# Mutating a minibinder against a Nocardia DUF7336 protein

The target is a DUF7336 domain-containing protein from Nocardia.

Target sequence: MRYVYVLDHWYELDNGTEIVRTIGLYSTELAAEQAVARMKDLPGFRDRPDSFNIDRYTVGKDHWAEGFFIPEH

Starting binder sequence: GPPYPDLPVPEKSKEILRKALAFALGGDEKAAAAVLKKLMSLSPEEQKKEMKRFMQELAKKGASRKARTMARNAMIRLHDDMEEALERAAQ

The predicted pose of the binder on its target:
Amino acid sequence: MRYVYVLDHWYELDNGTEIVRTIGLYSTELAAEQAVARMKDLPGFRDRPDSFNIDRYTVGKDHWAEGFFIPEH
Amino acid sequence: GPPYPDLPVPEKSKEILRKALAFALGGDEKAAAAVLKKLMSLSPEEQKKEMKRFMQELAKKGASRKARTMARNAMIRLHDDMEEALERAAQ
Repeated sequence: MRYVYVLDHWYELDNGTEIVRTIGLYSTELAAEQAVARMKDLPGFRDRPDSFNIDRYTVGKDHWAEGFFIPEH
Repeated sequence: GPPYPDLPVPEKSKEILRKALAFALGGDEKAAAAVLKKLMSLSPEEQKKEMKRFMQELAKKGASRKARTMARNAMIRLHDDMEEALERAAQ
């Protein structure tokens, strides 16, 4: 299959700090969605059940094909 | 007219992108829909340029890192779906 689905759980603390946990990688979107169902009642995750995120990546394809730059502040 | 306005792109990919754009744009659903419509009117090569431009605009507007990441990944998903649709149409 050409795709992988990455499941993470993400939220932001009051001071702006981001807390990200990568739960797993799955070969289908359904498998990632089933993992959400398994995880959402566990301690920590159940407190933020809307913080799950599934991203699709194409295997073997570069996401930063054009490179990047660092903005100055 | 634009060469790719009506490619059969999965509705789920469009919905994911619309939601990611709305989140990145502070909840502005109308603006999110407009960005999606513009992207759908572009060839895949033009989409890459517009995606880069739009990501620079999000950074200028102070969108959070997560919002920018979700928008970028959702746009890549749409782009790859359009490339696949073009390949199928060429067969």

All structures and effects on binding here come from computed predictions, not measurements.

## Binder helix 4 at target Arg56 and His63

Round 1 makes Ile76His and Arg77Ala in helix 4 of the starting binder, the first parent, and the calculation strongly disfavors the pair. In the parent, Ile76 rests against target His63, while Arg77 forms a salt bridge with target Glu29 and a backbone hydrogen bond with target Arg56. The variant cannot be placed reliably. Losing the arginine is a plausible cause, but the histidine may contribute.

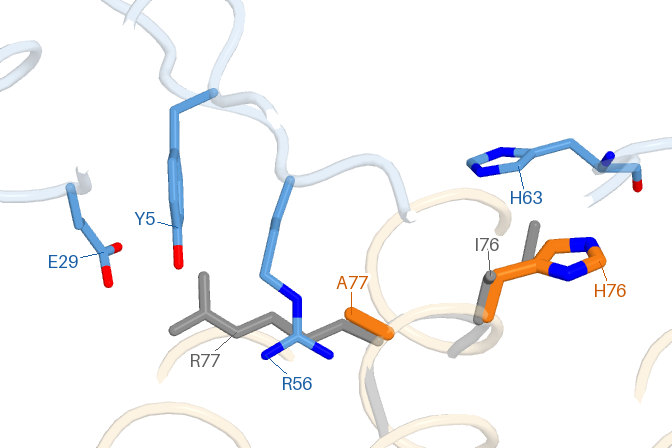
Ile76His and Arg77Ala are overlaid on the parent's pose, with old side chains gray, new ones orange, and target residues, including Glu29, Arg56 and His63, blue. Only one of the repeated predictions is pictured each time, with dashes for its possible hydrogen bonds; the text follows the consensus of the predictions, so the two can differ.

Round 2 tries Ile76Glu and Arg77Tyr on the same parent and comes out far behind in the prediction. The binding arrangement is again uncertain. Adding a carboxylate while removing the positive partner of target Glu29 probably suits this acidic target poorly.

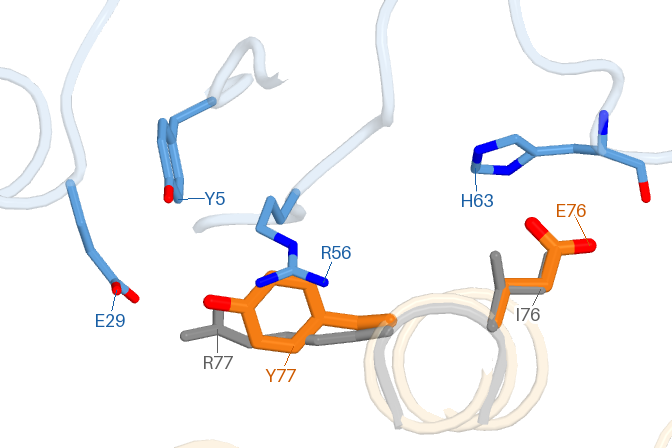
Ile76Glu and Arg77Tyr are overlaid on the parent's pose beside target Glu29, Arg56 and His63.

## The salt bridges and target Trp10

Round 3 introduces Lys12Pro in helix 1 and Lys66Pro in helix 4, and the predicted effect is negative. The parent's Lys12 pairs with target Glu29 and Glu33, and its Lys66 pairs with target Asp8 and lies against Trp10. No dependable complex emerges. Proline removes both charges and tends to break helices, and either effect could explain the loss.

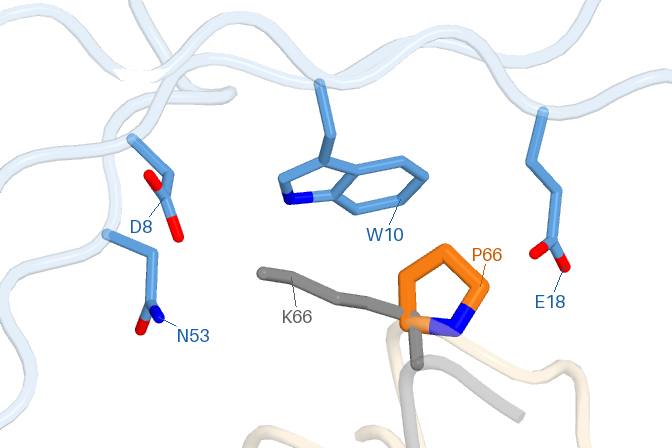
Lys66Pro is shown with target Asp8, Trp10 and Glu18.

Round 4 combines the loop mutation Ser64Thr with Lys66Arg, and the calculation favors it. Binder residue 64 shifts its glancing contact from target Glu18 to Glu12. Arg66 keeps the packing on target Trp10 and pairs with Glu18 instead of Asp8. Its flat, charged group may suit a site that is both aromatic and acidic, though neither mutation is tested alone. Despite losing some polar contacts elsewhere, this design becomes the parent.

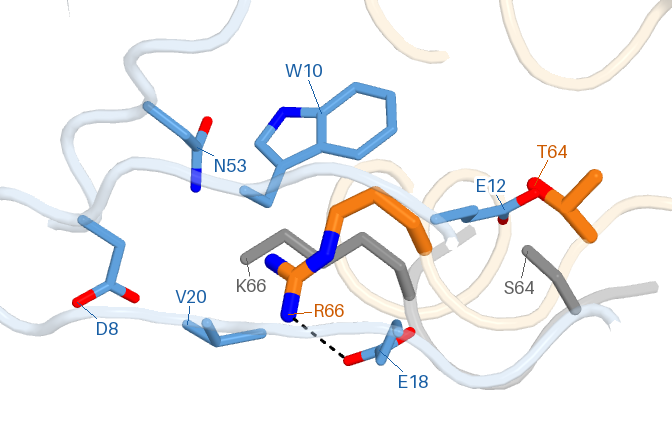
Ser64Thr and Lys66Arg appear with target Asp8, Trp10, Glu12 and Glu18.

In round 5, Thr64Ala with Arg77Ala has a strongly negative predicted effect. The parent's Thr64 only grazes target Glu12, whereas its Arg77 engages target Glu29 and Arg56. As in the earlier rounds that replace Arg77, the binder has no reliable placement, which points toward the arginine without isolating it.

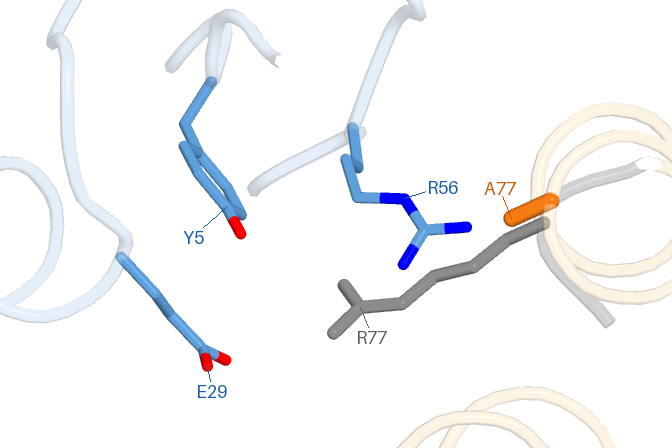
Arg77Ala is drawn beside target Tyr5, Glu29 and Arg56.

Round 6 makes Asp81Glu alone, in helix 4, and comes out behind in the prediction. The parent's Asp81 forms a salt bridge with target Arg56, and the variant's contacts are too uncertain to read. Glutamate keeps the charge and adds a methylene, so this site seems sensitive to side-chain length.

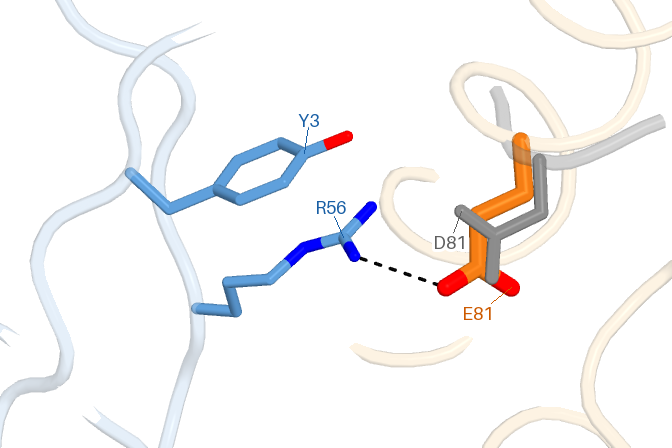
Asp81Glu is shown with target Tyr3 and Arg56.

Round 7, Arg77Lys with Asp81Tyr, is heavily disfavored by the calculation. Both parent residues contact target Arg56, and the variant has no well-defined placement. Lysine keeps the charge but lacks arginine's reach and flat end, while tyrosine cannot form the salt bridge of Asp81. Either change could be responsible.

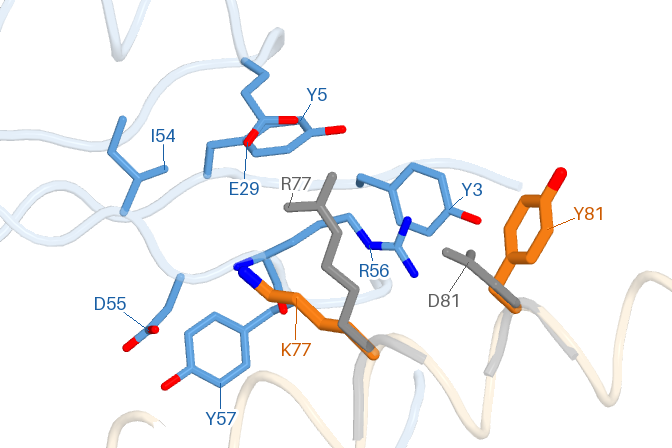
Arg77Lys and Asp81Tyr are overlaid on the parent's pose near target Tyr3, Glu29 and Arg56.

Round 8 pairs Lys12Met with Ile76Leu, and the prediction is essentially unchanged. Met12 still leans on target Glu29 but gives up the salt bridge to Glu33, and Leu76 meets target His63 as isoleucine does. Elsewhere, binder Arg65 gains contact with target Trp10 as binder Phe23 loses it. The retained packing may be enough to keep the variant level. The parent stays.

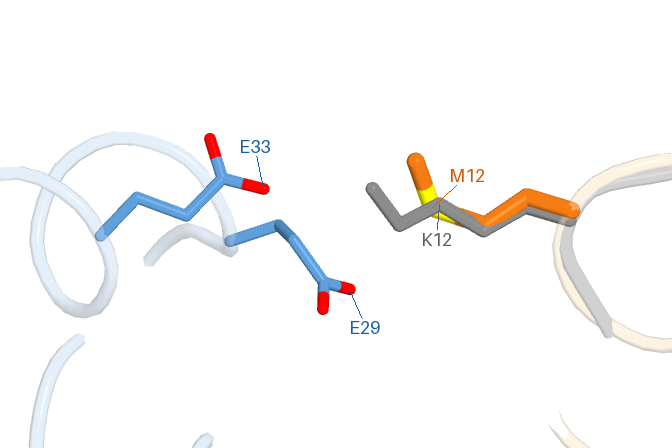
Lys12Met appears beside target Glu29 and Glu33.

With Lys12Ala and Arg66Lys, round 9 falls behind in the prediction. No trustworthy complex is available to inspect. Alanine is probably too short to reach target Glu29 as lysine and methionine do, and Lys66 undoes part of round 4 at target Trp10 and Glu18. The two effects cannot be separated.

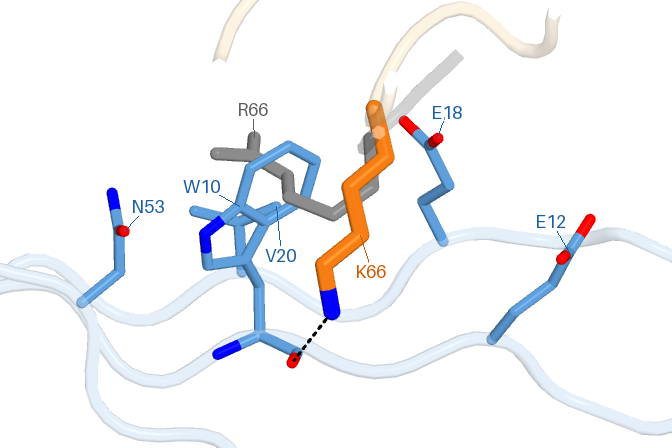
Arg66Lys is drawn with target Trp10, Glu18 and Asn53.

## Target Trp64, Phe69 and the flanking contacts

Round 10 makes Arg68Gln and Arg72Gln in helix 4 and comes out ahead in the prediction. Binder residue 68 goes from no stable contact to brushing target Trp64. Gln72 keeps arginine's packing on that tryptophan and adds hydrogen bonds to it, including to its backbone. Binder Met55 and Ala59 now settle against target Trp64 and Phe69, respectively. Shorter, neutral side chains may let this aromatic target loop sit closer. Both mutations pass into the new parent.

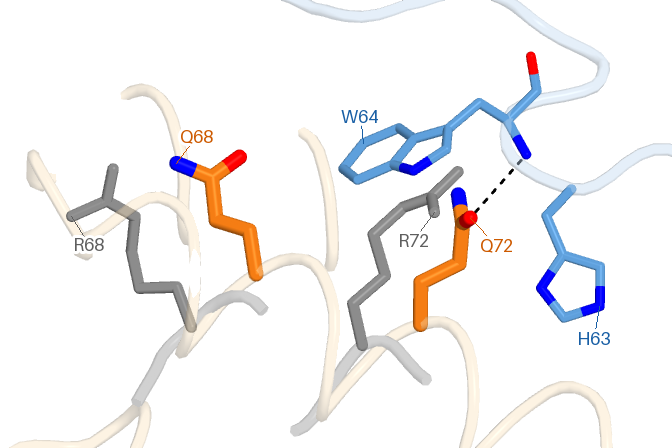
Arg68Gln and Arg72Gln are shown with target His63 and Trp64.

Round 11 tests Thr64Ser alone, and the predicted effect is negative. In the current parent, Thr64 hydrogen-bonds to target Glu18, whereas serine only skims Glu12 and Glu18. The packing of binder Met55 and Ala59 also disappears, as does a salt bridge from binder Lys52 to target Glu66. Since serine keeps the hydroxyl, threonine's branched shape may be what steadies the binder loop.

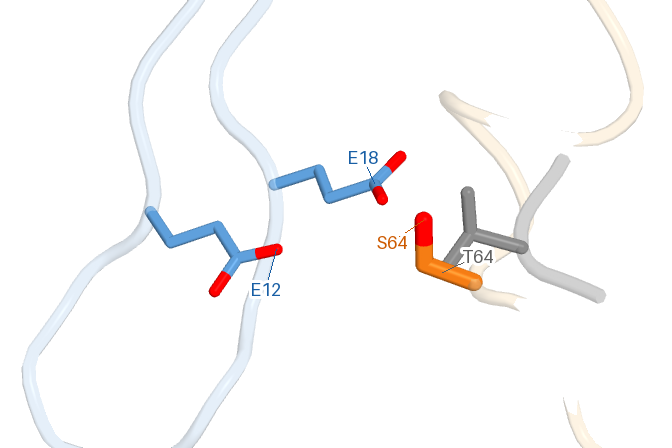
Thr64Ser appears with target Glu12 and Glu18.

Round 12 brings Gln72Met and Asn73Arg, which the calculation strongly disfavors. Met72 touches target Trp64 without hydrogen bonding. The parent's Asn73 hydrogen-bonds to target Asp55, Tyr57 and His63, while Arg73 lies across Asp55 and Tyr57 and bonds to the backbone of target Arg56 instead. Losing that compact network is a likely cost, and new contacts from binder Asp80 and Glu83 do not make up the difference.

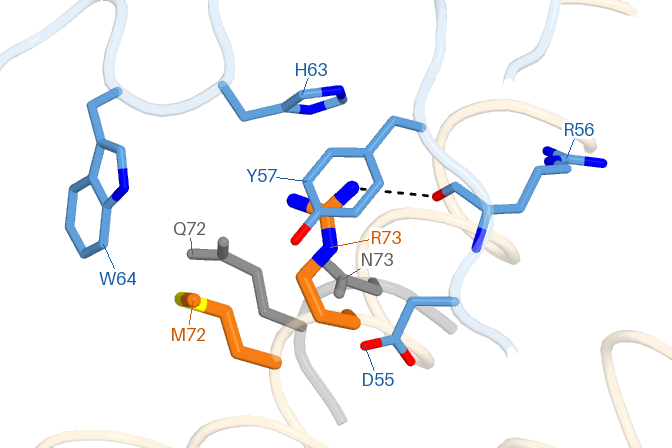
Gln72Met and Asn73Arg are drawn among target Asp55, Tyr57, His63 and Trp64.

In round 13, Ala59Met in helix 3 and Asp81Tyr put the design far behind in the prediction. Its position on the target is unresolved. Methionine may crowd target Phe69, where alanine fits, and tyrosine again removes the charge that pairs with target Arg56.

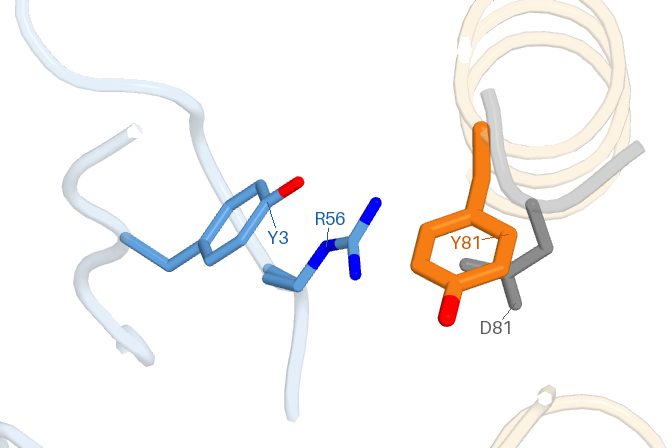
Asp81Tyr is shown beside target Tyr3 and Arg56.

Round 14 combines Lys12Gln with Gln56Glu in helix 3, for a large negative predicted effect. Gln12 replaces the salt bridges to target Glu29 and Glu33 with a hydrogen bond to Glu29. Binder residue 56 moves from grazing target Phe69 to resting on Pro71, and binder Phe23, Met55 and Ala59 lose their aromatic partners. The shift toward negative charge may hurt, although round 8 shows that a neutral residue 12 can be tolerated.

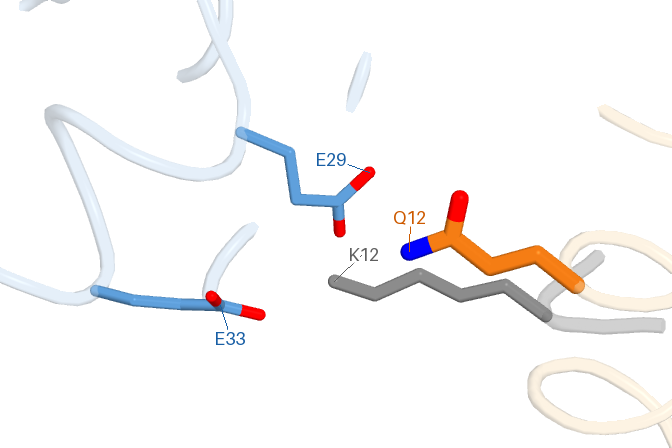
Lys12Gln appears with target Glu29 and Glu33.

Round 15, Gln72Leu with Asp80Tyr in helix 4, comes out about level in the prediction. Leu72 keeps only the packing on target Trp64. Tyr80 trades a salt bridge with target Lys61 for packing against Met1, Thr58 and Lys61. Both mutations may be harmless, or one may offset the other. Neither is carried forward.

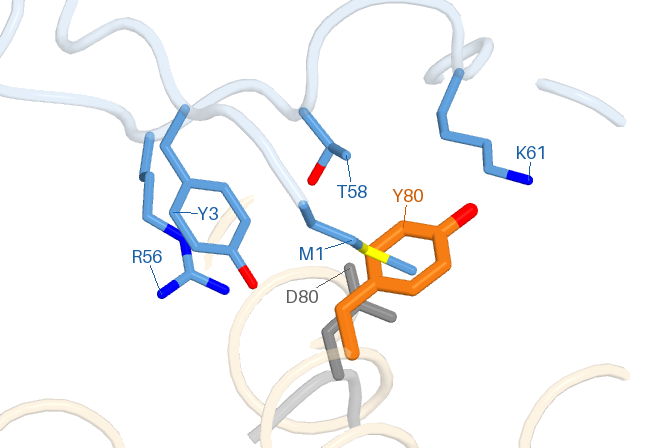
Asp80Tyr is drawn with target Met1, Thr58 and Lys61.

Round 16 makes Thr69Ala and Gln72Phe in helix 4 and is disfavored by the calculation. Ala69 loses threonine's faint contacts with target Asp55 and Trp64. Phe72 lies against Trp64 without hydrogen bonds, and binder Met55 and Ala59 lose their packing on the target loop. A rigid ring may fit less easily than leucine, but the accompanying mutations leave this uncertain.

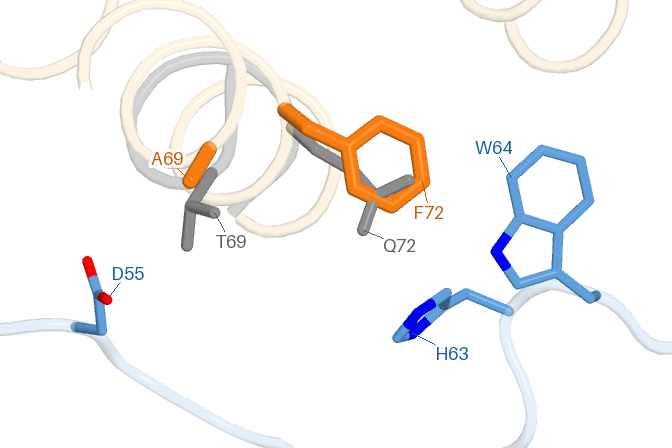
Thr69Ala and Gln72Phe are shown near target Asp55, His63 and Trp64.

## Along the interface from target Glu18 to His63

Round 17 introduces Ile16Val in helix 1 and Arg65His in helix 4, and the predicted effect is positive. Val16 gives up a marginal contact with target Glu29, and His65 brushes target Glu18 much as arginine does. Binder Lys12 loses its salt bridge to Glu29, and binder Gln72 loses a hydrogen bond to target Trp64. The contacts do not explain the gain. This design becomes the parent.

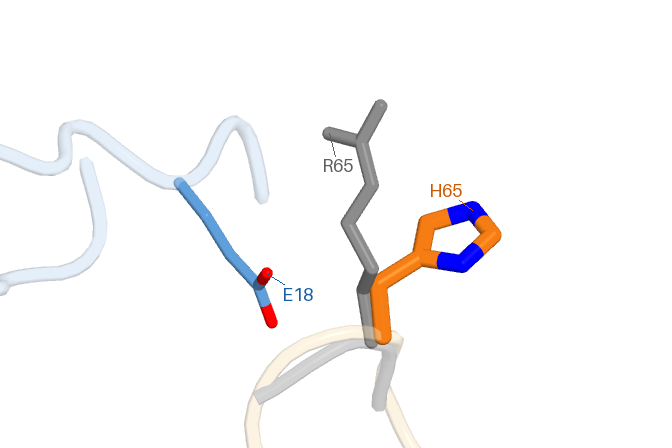
Arg65His appears beside target Glu18.

In round 18, Asn73Trp alone comes out far behind in the prediction. Trp73 covers target Asp55, Tyr57 and His63 but hydrogen-bonds only to Tyr57. Binder Met55, Ala59 and Gln72 also lose contacts with the target loop. Together with round 12, this suggests that a large side chain disrupts a tight polar site.

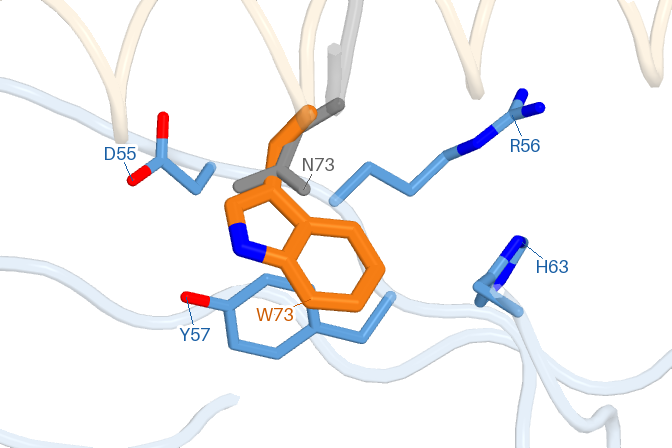
Asn73Trp is drawn among target Asp55, Tyr57 and His63.

Round 19 makes Ile76Val alone and is favored by the calculation. Valine keeps the packing on target His63, while backbone hydrogen bonds from binder Gln72 to target Trp64 and from binder Arg77 to target Arg56 disappear. The smaller side chain may fit more comfortably, but no new contact accounts for the gain. The mutation is kept.

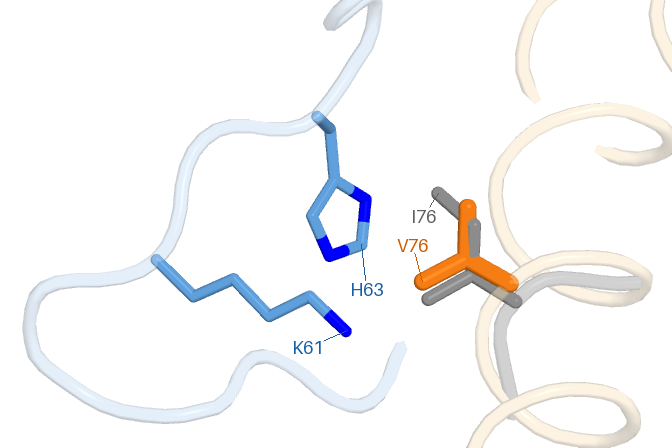
Ile76Val is shown with target Lys61 and His63.

## The whole interface

The best design is the round 19 variant, which comes out far ahead of the start in the prediction and has a confidently modelled interface. It carries Ile16Val, Ser64Thr, Arg65His, Lys66Arg, Arg68Gln, Arg72Gln and Ile76Val.

Final binder sequence: GPPYPDLPVPEKSKEVLRKALAFALGGDEKAAAAVLKKLMSLSPEEQKKEMKRFMQELAKKGATHRAQTMAQNAMVRLHDDMEEALERAAQ

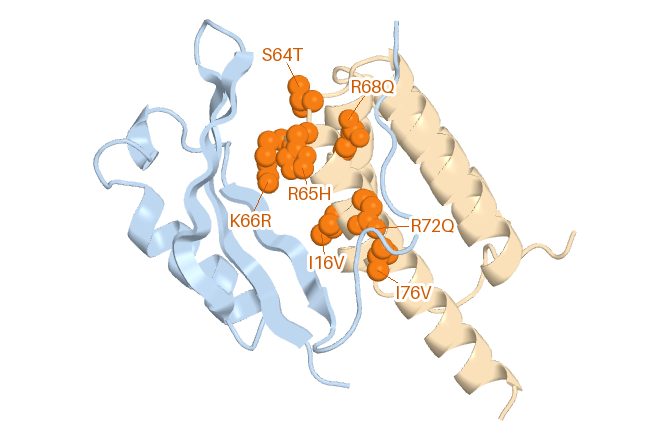
The final complex shows the target in pale blue and the binder in pale orange, with side chains that differ from the start as orange spheres.

The predictions favor an interface carried mainly by binder helix 4, with closely fitted side chains. Single mutations support a compact amide, Asn73, at target Asp55, Tyr57 and His63, a small hydrophobic Val76 on target His63, and a short acid, Asp81, at target Arg56. They also favor threonine over serine at binder loop position 64.

Paired mutations give less direct support to binder Arg77 at target Glu29 and Arg56, binder Arg66 at target Trp10 and its neighboring acids, and glutamines at binder positions 68 and 72. Residue 72 consistently lies against target Trp64, but its hydrogen bonds appear dispensable. Around this core, the favored design keeps Lys12 by target Glu29 and Glu33, Phe23 on target Trp10, Met55 on target Trp64 and Ala59 on target Phe69. Binder position 80 appears to accept either aspartate or tyrosine beside target Lys61.

The predictions argue against bulky residues at binder positions 73 and 81, replacing Arg77, prolines in the contacting helices, and changes that pull helix 3 off the target's aromatic loop.